Antibody design against a Trichomonas vaginalis DUF3447 protein

A tyrosine on a helix near the target's N terminus marks this site, and both chains of the starting antibody Fv close around it. The target is a DUF3447 domain-containing protein from Trichomonas vaginalis, possibly just one domain of it. Every structure and binding verdict here comes from computation, not from experiment.

Target sequence: MSECLKIQEPDYDCMEYAIISHNIDFVTFLMNVYNIEIDLFYCGWFNNLESFLVYFDQTNDINKCFVDSAMFDTPSLLEYFLSHGANINEKDNNGRTALHIAVKIII

Starting Fv: VH: EVKLLESGPGLVQPSQTLSLTCTVSGFSLSYKEVSWVRQPPGKGLEWIAAIYPDGSTDYNSALKSRLSINRDTSKSQVFLKMNSLQTEDTAIYFCTRNRHDFGIDYWGPGTMVTVSS VL: DIQMTQSPPSLSASLGDKVTITCQASQDVSKYLAWYQQKPGKAPRQLIRYGNKLHLGTPSRFSGSGSGRDFSFSISNVASEDIASYYCLQFGDGSTFGAGTKLEIK

In silico complex, binder last:
């Protein structure tokens, strides 16, 4: 449990900490009680697939999840989203497609 | 607690090089992008440069030939250098933290830089 | 670089009005656009992220919409504390601010 709750209301950095520590109970608590959105970038960065899938289950945002899943070392996840209608040309906030991101991480 | 604090010379002369330091705390430069934004007095905001978690950089193309952004992750510091200063470079310079998908989520208080002979 | 065209440059509104500010990108930026409020003498603060999502602590009378090239920001039930300048920021490829909109209350 994050020390973020001891002094003030939790923020997006508290959610980030919960994701980094792989504390799914705290992640879902912050999401459900404080309406703090799961940060998919840190899910990918810290290999927290469980929290990533909670986001997908809650939002069903195929295209955002497709792009943001590229940071996982899991090509089958990209194939899953493509097979479910993801736009292969969807771009992240650097103008990169999921395949561009996946090639950079692997190499 | 996230904090960003700019430091710099305040007053500089035309043609000189501006050197600004942003000292950050409450997050790691290895996981968060830091950028610089300036605002001339009474004018709008102008994004200048960013340094990303992987150490790569990006610059405003109009200013790129005069800019350099670097960091020292172990000291939690980001550095901006701007060559060949002119009076129109007079502005408040903000250090900012970016969060993926959010854009800028934290701003420093800014430091005033005046370019005057 | 991506150009951002923000309109209008200024607005005058009565308390309780709804106002709308627009930003148009020269290229597709997907939903990588945010809206900022800046009060005089202060650093800006984020109101809207990812095109249409409220930043934590943003009152629900603020809203954002759009994707791709065309984005709108609205304030319903304008209050005196909303006197500020408002800026959009695209961050889909590099970053670019709109020129800003000054909101005044009549």
């Amino acid at each position: 449990m994050s020390e973020c709750l001891k002094i003030q209301e939790p923020d997006y950095d508290c959610m980030e900490y919960a994701i980094i520590s792989h504390n799914i109970d705290f992640v879902t608590f912050l999401m459900n009680v404080y309406n703090i959105e799961i940060d998919l970038f840190y899910c990918g960065w810290f290999n927290n697939l469980e929290s990533f899938l909670v986001y997908f289950d809650q939002t069903n945002d195929i295209n955002k999840c497709f792009v943001d899943s590229a940071m996982f070392d899991t090509p089958s996840l990209l194939e899953y989203f493509l097979s479910h209608g993801a736009n292969i040309n969807e771009k992240d906030n650097n103008g990169r497609t999921a395949l561009h991101i996946a090639v950079k991480i692997i190499i | 607690e996230v904090k960003l604090l700019e430091s710099g010379p305040g007053l500089v002369q035309p043609s000189q090089t501006l050197s600004l330091t942003c000292t950050v705390s409450g997050f790691s430069l290895s996981y968060k992008e830091v950028s610089w934004v300036r605002q001339p007095p009474g004018k709008g905001l102008e994004w200048i440069a960013a340094i990303y978690p992987d150490g790569s950089t990006d610059y405003n193309s109009a200013l790129k030939s005069r800019l350099s952004i670097n960091r020292d992750t172990s000291k939690s510091q980001v550095f901006l250098k701007m060559n060949s200063l002119q009076t129109e470079d007079t502005a408040i310079y903000f250090c900012t933290r970016n969060r993926h998908d959010f854009g800028i989520d934290y701003w420093g208080p800014g430091t005033m830089v005046t370019v005057s002979s | 670089d991506i150009q951002m065209t923000q309109s209008p440059p200024s607005l005058s509104a009565s308390l309780g009005d709804k106002v709308t500010i627009t930003c148009q990108a020269s290229q597709d930026v997907s939903k990588y656009l945010a809206w900022y409020q800046q009060k005089p003498g202060k650093a800006p603060r984020q109101l809207i992220r990812y095109g249409n999502k409220l930043h934590l602590g943003t009152p629900s009378r603020f809203s954002g919409s759009g994707s791709g090239r065309d984005f709108s920001f609205s304030i319903s039930n304008v209050a005196s504390e909303d006197i500020a300048s408002y800026y959009c920021l695209q961050f889909g490829d590099g970053s670019t601010f709109g020129a800003g909109t000054k909101l005044e209350i009549k």

Antibody residues carry H: or L: for the heavy or light chain and are numbered sequentially along each; target residues have no prefix. The tyrosine is Tyr12. Acidic Asp13, Glu16, Glu37 and Asp39 share the site with aromatic Phe41, Tyr42, Trp45 and Phe46, with Lys64, and with a loop around Asn93. Each mutant is made from, and compared with, the baseline: the best design so far.

Mutant 1. H:Asp101Thr, L:Tyr50Phe, L:Leu54Asp and L:Gly92Arg come together. H:Asp101 forms a salt bridge with Lys64, L:Tyr50 rests against that lysine, L:Leu54 grazes Tyr12, and L:Gly92 pairs its backbone with those of Asn94 and Gly95. The mutant is far less likely to bind, by the model. No reliable pose emerges, so the cause is open; losing the salt bridge and crowding a close backbone contact are both plausible.

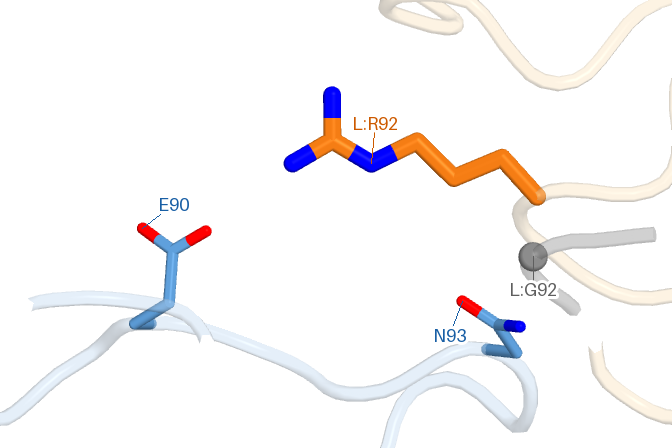
L:Gly92Arg with Glu90 and Asn93, showing the old side chain in gray, the new one in orange and target residues in blue. Dashes in these pictures mark polar contacts in a single prediction; the discussion ignores those that don't recur across predictions.

Mutant 2. The replacements are H:His100Tyr, H:Phe102His and L:Asp93Ile. H:His100 lies on Phe41 and hydrogen-bonds to Asn93, H:Phe102 leans on Tyr12, and L:Asp93 brushes Asn93. The modelled interface improves, and all three enter the baseline. H:Tyr100 spans Phe41, Asp92 and Asn93, hydrogen-bonding to Asp92 and the Asn93 backbone. H:His102 stays on Tyr12, L:Ile93 finds no lasting partner, and H:Asp101 and L:Phe91 gain backbone hydrogen bonds to Asn93. A closer hold on this loop may explain the gain, though no single replacement can claim it.

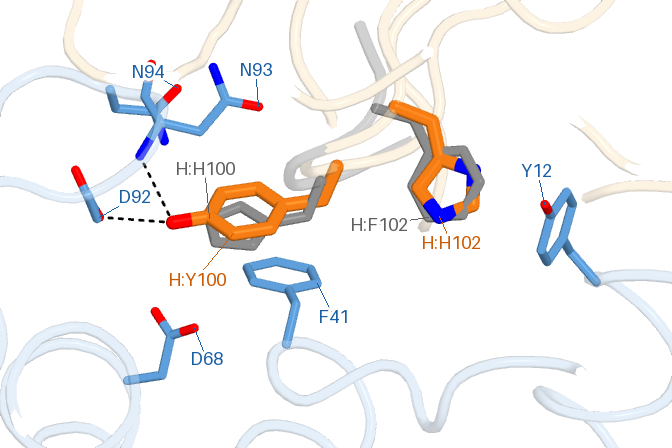
H:His100Tyr and H:Phe102His with Tyr12, Phe41, Asp92 and Asn93.

Mutant 3. H:Tyr31Arg changes a CDR-H1 residue that sits against Trp45 and Phe46 and hydrogen-bonds through its backbone to Tyr42. The replacement is predicted to stabilize the complex and is kept. Arginine preserves those contacts and also reaches Ile20, although H:Lys32 stops packing on Tyr42. Its length and flat guanidinium group probably suit the aromatic surface; it forms no salt bridge.

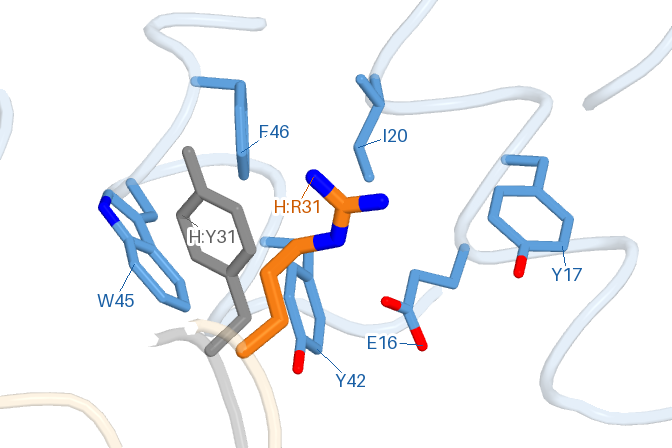
H:Tyr31Arg with Ile20, Tyr42, Trp45 and Phe46.

Mutant 4. This combines H:Arg99Ser, H:Asp101Tyr, H:His102Ser and L:Ile93Pro. H:Arg99 bridges to Asp13, Glu16 and Asp39 and, like H:His102, packs against Tyr12. H:Asp101 pairs with Lys64, uncomfortably near Asp68, while L:Ile93 is free. By the model, binding becomes less likely, so the baseline stands. H:Tyr101 spreads over Asp39, Leu40, Phe41 and Lys64 and hydrogen-bonds to Asp68, but the serines give up the acidic cluster and Tyr12, and L:Pro93 only skims the loop. The added packing apparently cannot repay those losses.

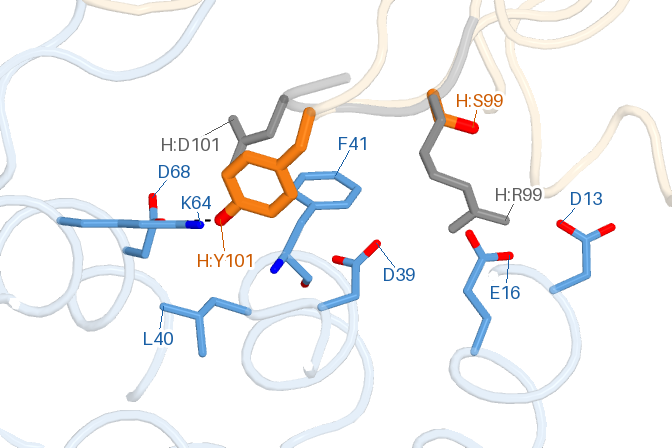
H:Asp101Tyr and H:Arg99Ser with Asp13, Glu16, Asp39, Phe41, Lys64 and Asp68.

Mutant 5. H:Arg31Lys, H:Arg97Tyr, H:Arg99Trp and H:Asp101Glu replace the contact with Ile20, Trp45 and Phe46, the two arginines facing Asp13, and the partner of Lys64. The set is predicted to destabilize the complex severely and is dropped. With no dependable pose, new contacts cannot be read. Removing two positive charges from an acidic patch is a reasonable suspect.

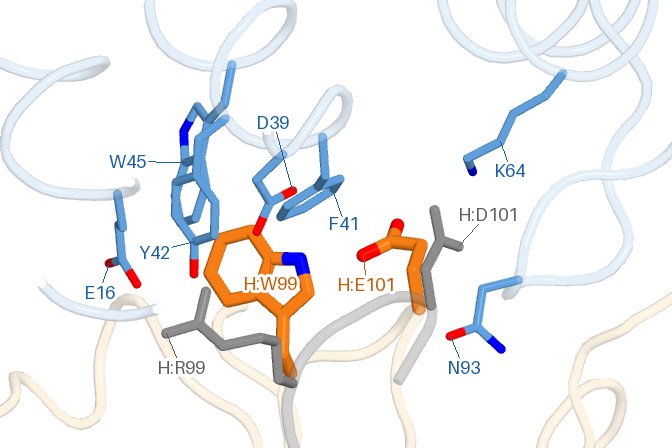
H:Arg99Trp and H:Asp101Glu, laid onto the baseline's pose, with Glu16, Asp39, Phe41, Tyr42 and Lys64.

Mutant 6. Here H:Arg31Leu and H:Asp101Tyr join L:Arg49Thr. H:Arg31 covers Ile20, Trp45 and Phe46, and H:Asp101 pairs with Lys64. L:Arg49, a framework residue, packs on and hydrogen-bonds to Tyr12 while bridging to Glu37. The modelled interface deteriorates sharply, and nothing is kept. Leucine misses Ile20, threonine loses touch with the target, and H:Tyr101 trades its salt bridge for packing and a hydrogen bond to Asp68. H:Arg99 also lets go of Asp13 and Asp39. Lost charge pairing probably outweighs a new bridge from H:Asp54 to Lys104.

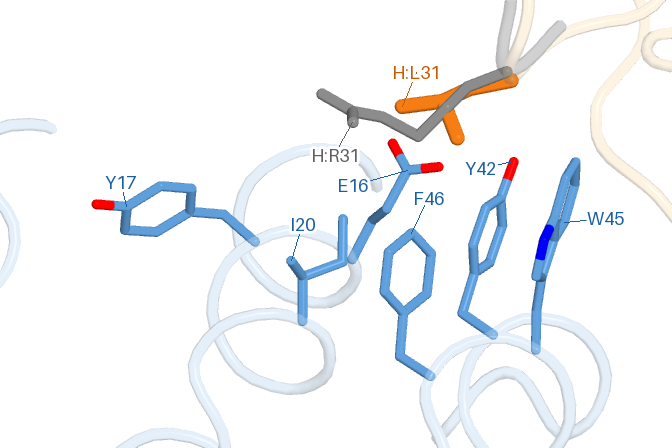
H:Arg31Leu with Ile20, Tyr42, Trp45 and Phe46.

Mutant 7. L:Ser30Tyr enlarges a CDR-L1 residue that only just reaches Glu90 and Lys91. The model makes this mutant less likely to bind, and the serine stays. The tyrosine packs against Glu90 and hydrogen-bonds to it, so the contacts do not explain the setback.

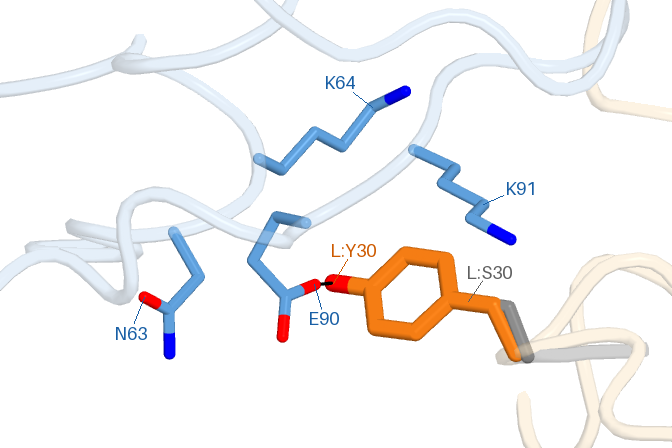
L:Ser30Tyr with Glu90 and Lys91.

Mutant 8. H:Tyr106Phe removes the hydroxyl from a ring in glancing contact with Asp11 and Asp13. The modelled interface is essentially unchanged, and the baseline keeps tyrosine. Phenylalanine makes no persistent contact, suggesting that the hydroxyl contributes little.

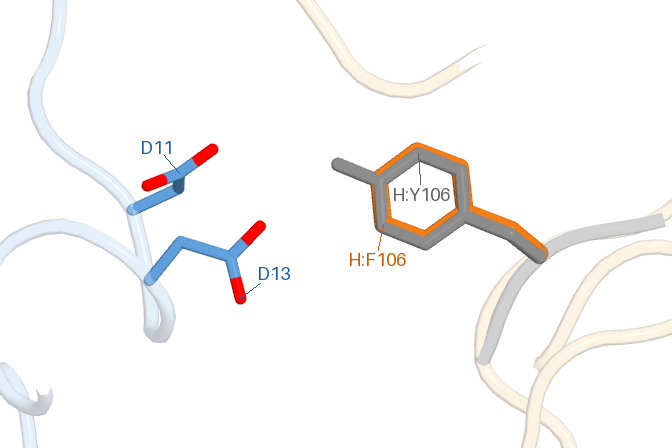
H:Tyr106Phe with Asp11 and Asp13.

Mutant 9. H:Tyr100Val, H:Tyr106Thr and L:Tyr32Arg replace three tyrosines. H:Tyr100 lies across Phe41 and Asn93, H:Tyr106 is peripheral, and L:Tyr32 packs on Asp92 and Asn93 while hydrogen-bonding to the backbone of Lys91 and Asn93. Together they are predicted to destabilize the complex, and none is retained. Valine and arginine keep the packing but lose the hydrogen bonds, and threonine touches nothing steadily. L:Arg32 also puts a positive charge near Lys64, while H:Asp101 and L:Phe91 lose their bonds to Asn93. Repulsion and a looser hold on the loop may both contribute.

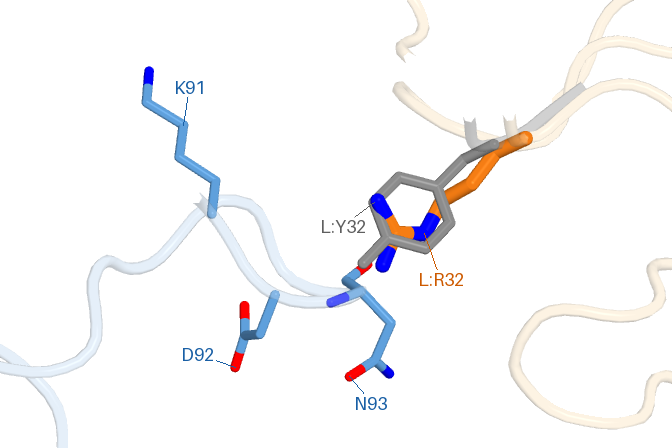
L:Tyr32Arg with Lys91, Asp92 and Asn93.

Mutant 10. H:Tyr106Asn accompanies L:Arg49Met, L:His55Thr and L:Leu56Trp. The heavy-chain tyrosine is marginal, whereas all three light-chain residues contact Tyr12. L:Arg49 also pairs with Glu37, and L:Leu56 touches Asp11 and Ile36. The modelled interface deteriorates greatly, leaving the baseline in place. Methionine still meets Tyr12 but supplies neither hydrogen bond nor salt bridge. Threonine and asparagine make no steady contact, and tryptophan lies on Glu9 instead. Dismantling the enclosure around Tyr12 is the likely cost.

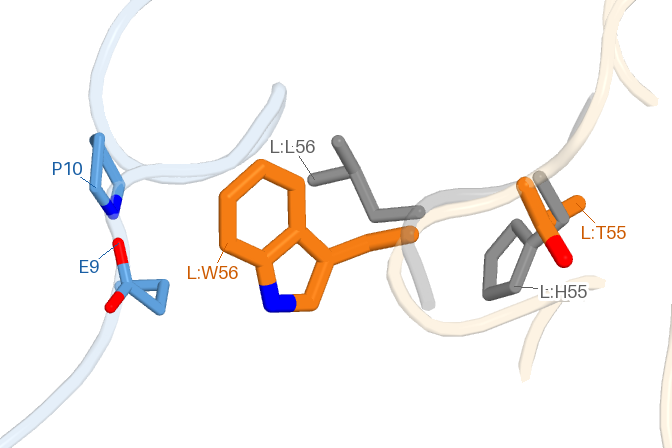
L:Leu56Trp and L:His55Thr with Glu9 and Pro10, the baseline laid onto the mutant's pose.

Mutant 11. The replacements are H:Gly26Ser, H:Pro53Thr and L:Phe91Trp. H:Gly26 has no regular partner, H:Pro53 grazes Trp45, and L:Phe91 packs on Asn93 and bonds to it through the backbone. This mutant is less likely to bind, by the model, and is set aside. Serine brushes Tyr17 and threonine still grazes Trp45. Tryptophan hydrogen-bonds to Asn93 without packing on it, and H:Asp105 now sits near the like-charged Asp13. These modest shifts single out no cause.

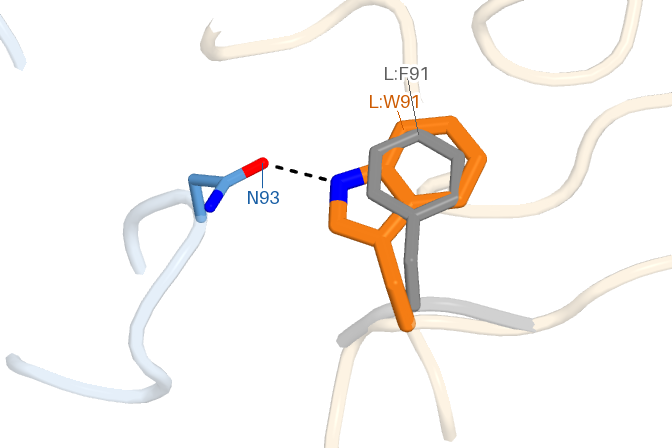
L:Phe91Trp with Asn93.

Mutant 12. H:His102Glu swaps a CDR-H3 ring resting on Tyr12 for a carboxylate. The change is predicted to destabilize the complex, so histidine remains. Glutamate loses the Tyr12 packing and lies close to Glu37, H:Asp105 approaches Asp13, and H:Arg99 loses its bridge to Asp13. Phenylalanine and histidine both pack here while serine and glutamate do not, so a ring seems to fit, and an acid probably adds repulsion.

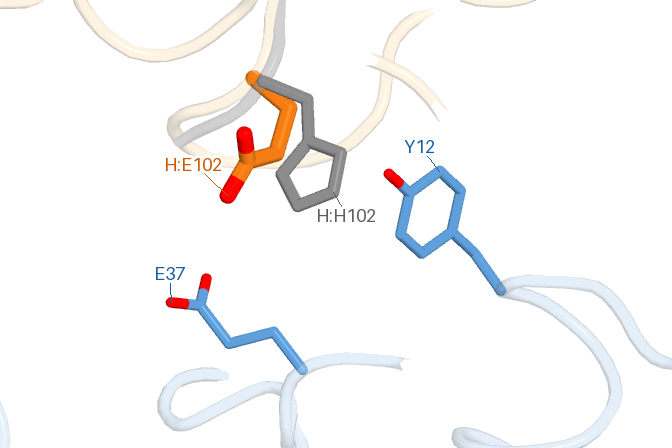
H:His102Glu with Tyr12 and Glu37.

Mutant 13. H:Asp58Ser, H:Tyr100Phe, L:Lys31Ser and L:Gly94Ser arrive together. Only H:Tyr100 has steady contacts, packing on Phe41 and Asn93 and hydrogen-bonding to Asp92 and the Asn93 backbone. Binding becomes more likely, by the model, and all four are carried forward. Phenylalanine gives up the hydrogen bonds but extends its packing to Asn94, and the serines stay clear of the target. L:Tyr32 gains a hydrogen bond to Lys64 and L:Ile93 meets Asn94, although L:Phe91 loses its backbone bond and H:Asp105 nears Asp13. The ring at H:100 appears to matter more than its hydroxyl, but the serines could be helping indirectly.

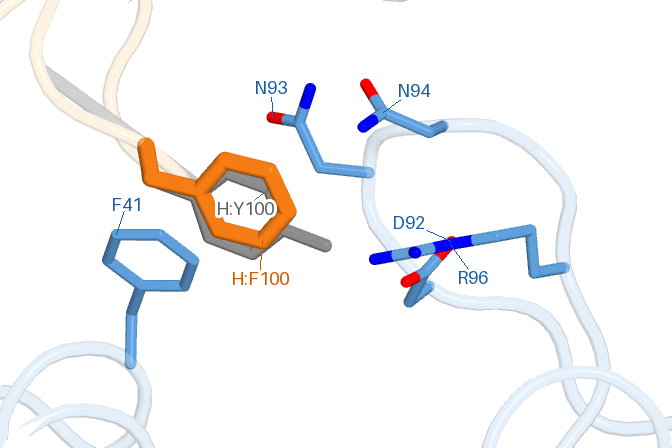
H:Tyr100Phe with Phe41, Asp92, Asn93 and Asn94.

Mutant 14. L:Leu56Gly removes a CDR-L2 side chain nestled against Asp11, Tyr12 and Ile36, at a position whose backbone hydrogen-bonds to Tyr12. The predicted destabilization is large, and leucine stays. Glycine holds none of these contacts, L:His55 comes off Tyr12, and L:Tyr32 loses contacts with Lys64 and Lys91. Since the replacement is alone, it ties the loss to this position: leucine probably both fills a hydrophobic niche and steadies its loop.

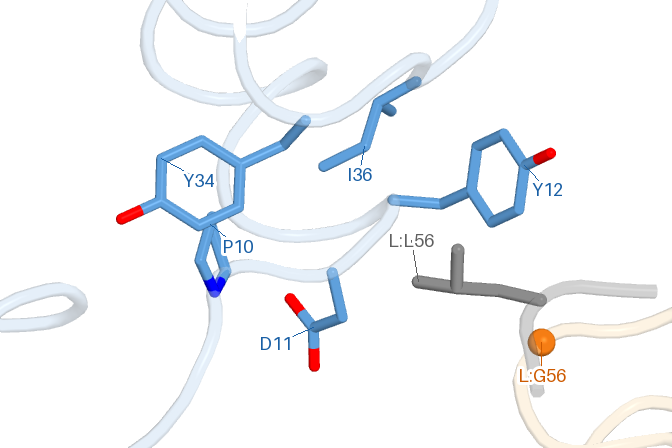
L:Leu56Gly with Asp11, Tyr12 and Ile36.

Mutant 15. H:Phe100Glu is combined with L:Arg49Tyr, L:His55Phe and L:Leu56Asn. H:Phe100 covers Phe41, Asn93 and Asn94; the other three surround Tyr12, with L:Arg49 also bridging to Glu37 and L:Leu56 reaching Asp11 and Ile36. The mutant is much less likely to bind, by the model, and is discarded. All three light-chain replacements still touch Tyr12, but the Glu37 bridge becomes a hydrogen bond, and asparagine lacks leucine's other contacts. Glutamate no longer reaches Asn94. Merely touching Tyr12 seems insufficient.

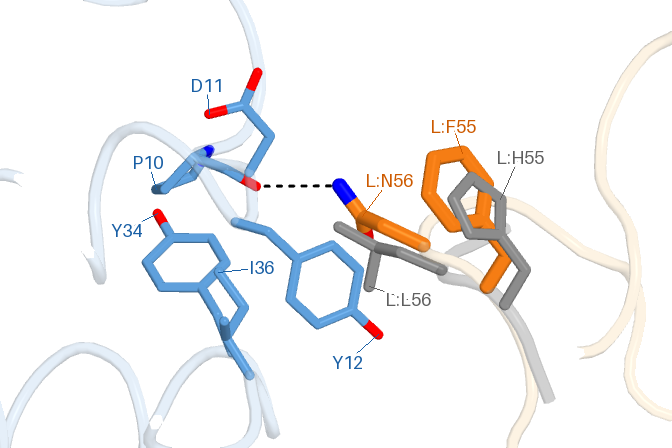
L:Leu56Asn and L:His55Phe with Asp11, Tyr12 and Ile36.

The best design overall is mutant 13, which has a confidently predicted interface and is far more likely to bind than the start, by the model. It carries H:Tyr31Arg, H:Asp58Ser, H:His100Phe, H:Phe102His, L:Lys31Ser, L:Asp93Ile and L:Gly94Ser.

Final Fv: VH: EVKLLESGPGLVQPSQTLSLTCTVSGFSLSRKEVSWVRQPPGKGLEWIAAIYPDGSTSYNSALKSRLSINRDTSKSQVFLKMNSLQTEDTAIYFCTRNRFDHGIDYWGPGTMVTVSS VL: DIQMTQSPPSLSASLGDKVTITCQASQDVSSYLAWYQQKPGKAPRQLIRYGNKLHLGTPSRFSGSGSGRDFSFSISNVASEDIASYYCLQFGISSTFGAGTKLEIK

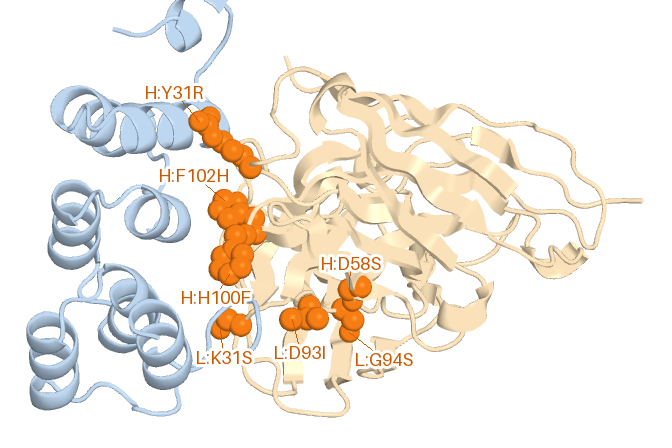
The final complex, with the target in pale blue, the antibody in pale orange and side chains that differ from the start as orange spheres.

The predictions favor enclosing Tyr12 with leucine at L:56, arginine at L:49 and rings at L:55 and H:102. They favor positive partners for the acids: H:Lys32, H:Arg97 and H:Arg99 for Asp13, Glu16 and Asp39, and L:Arg49 and L:Lys53 for Glu37. Arginine suits H:31, against Ile20 and Trp45. Phe41 and the Asn93 loop are best served by an aromatic at H:100, with tyrosine at L:32 and aspartate at H:101 also engaging Lys64. The evidence is most direct for H:31, H:102 and L:56, each changed alone; the rest is inferred from combined replacements or retained contacts. The model argues against stripping L:56, an acid at H:102 and tyrosine at L:30, and less directly against a positive charge near Lys64 or trading salt bridges for bulk.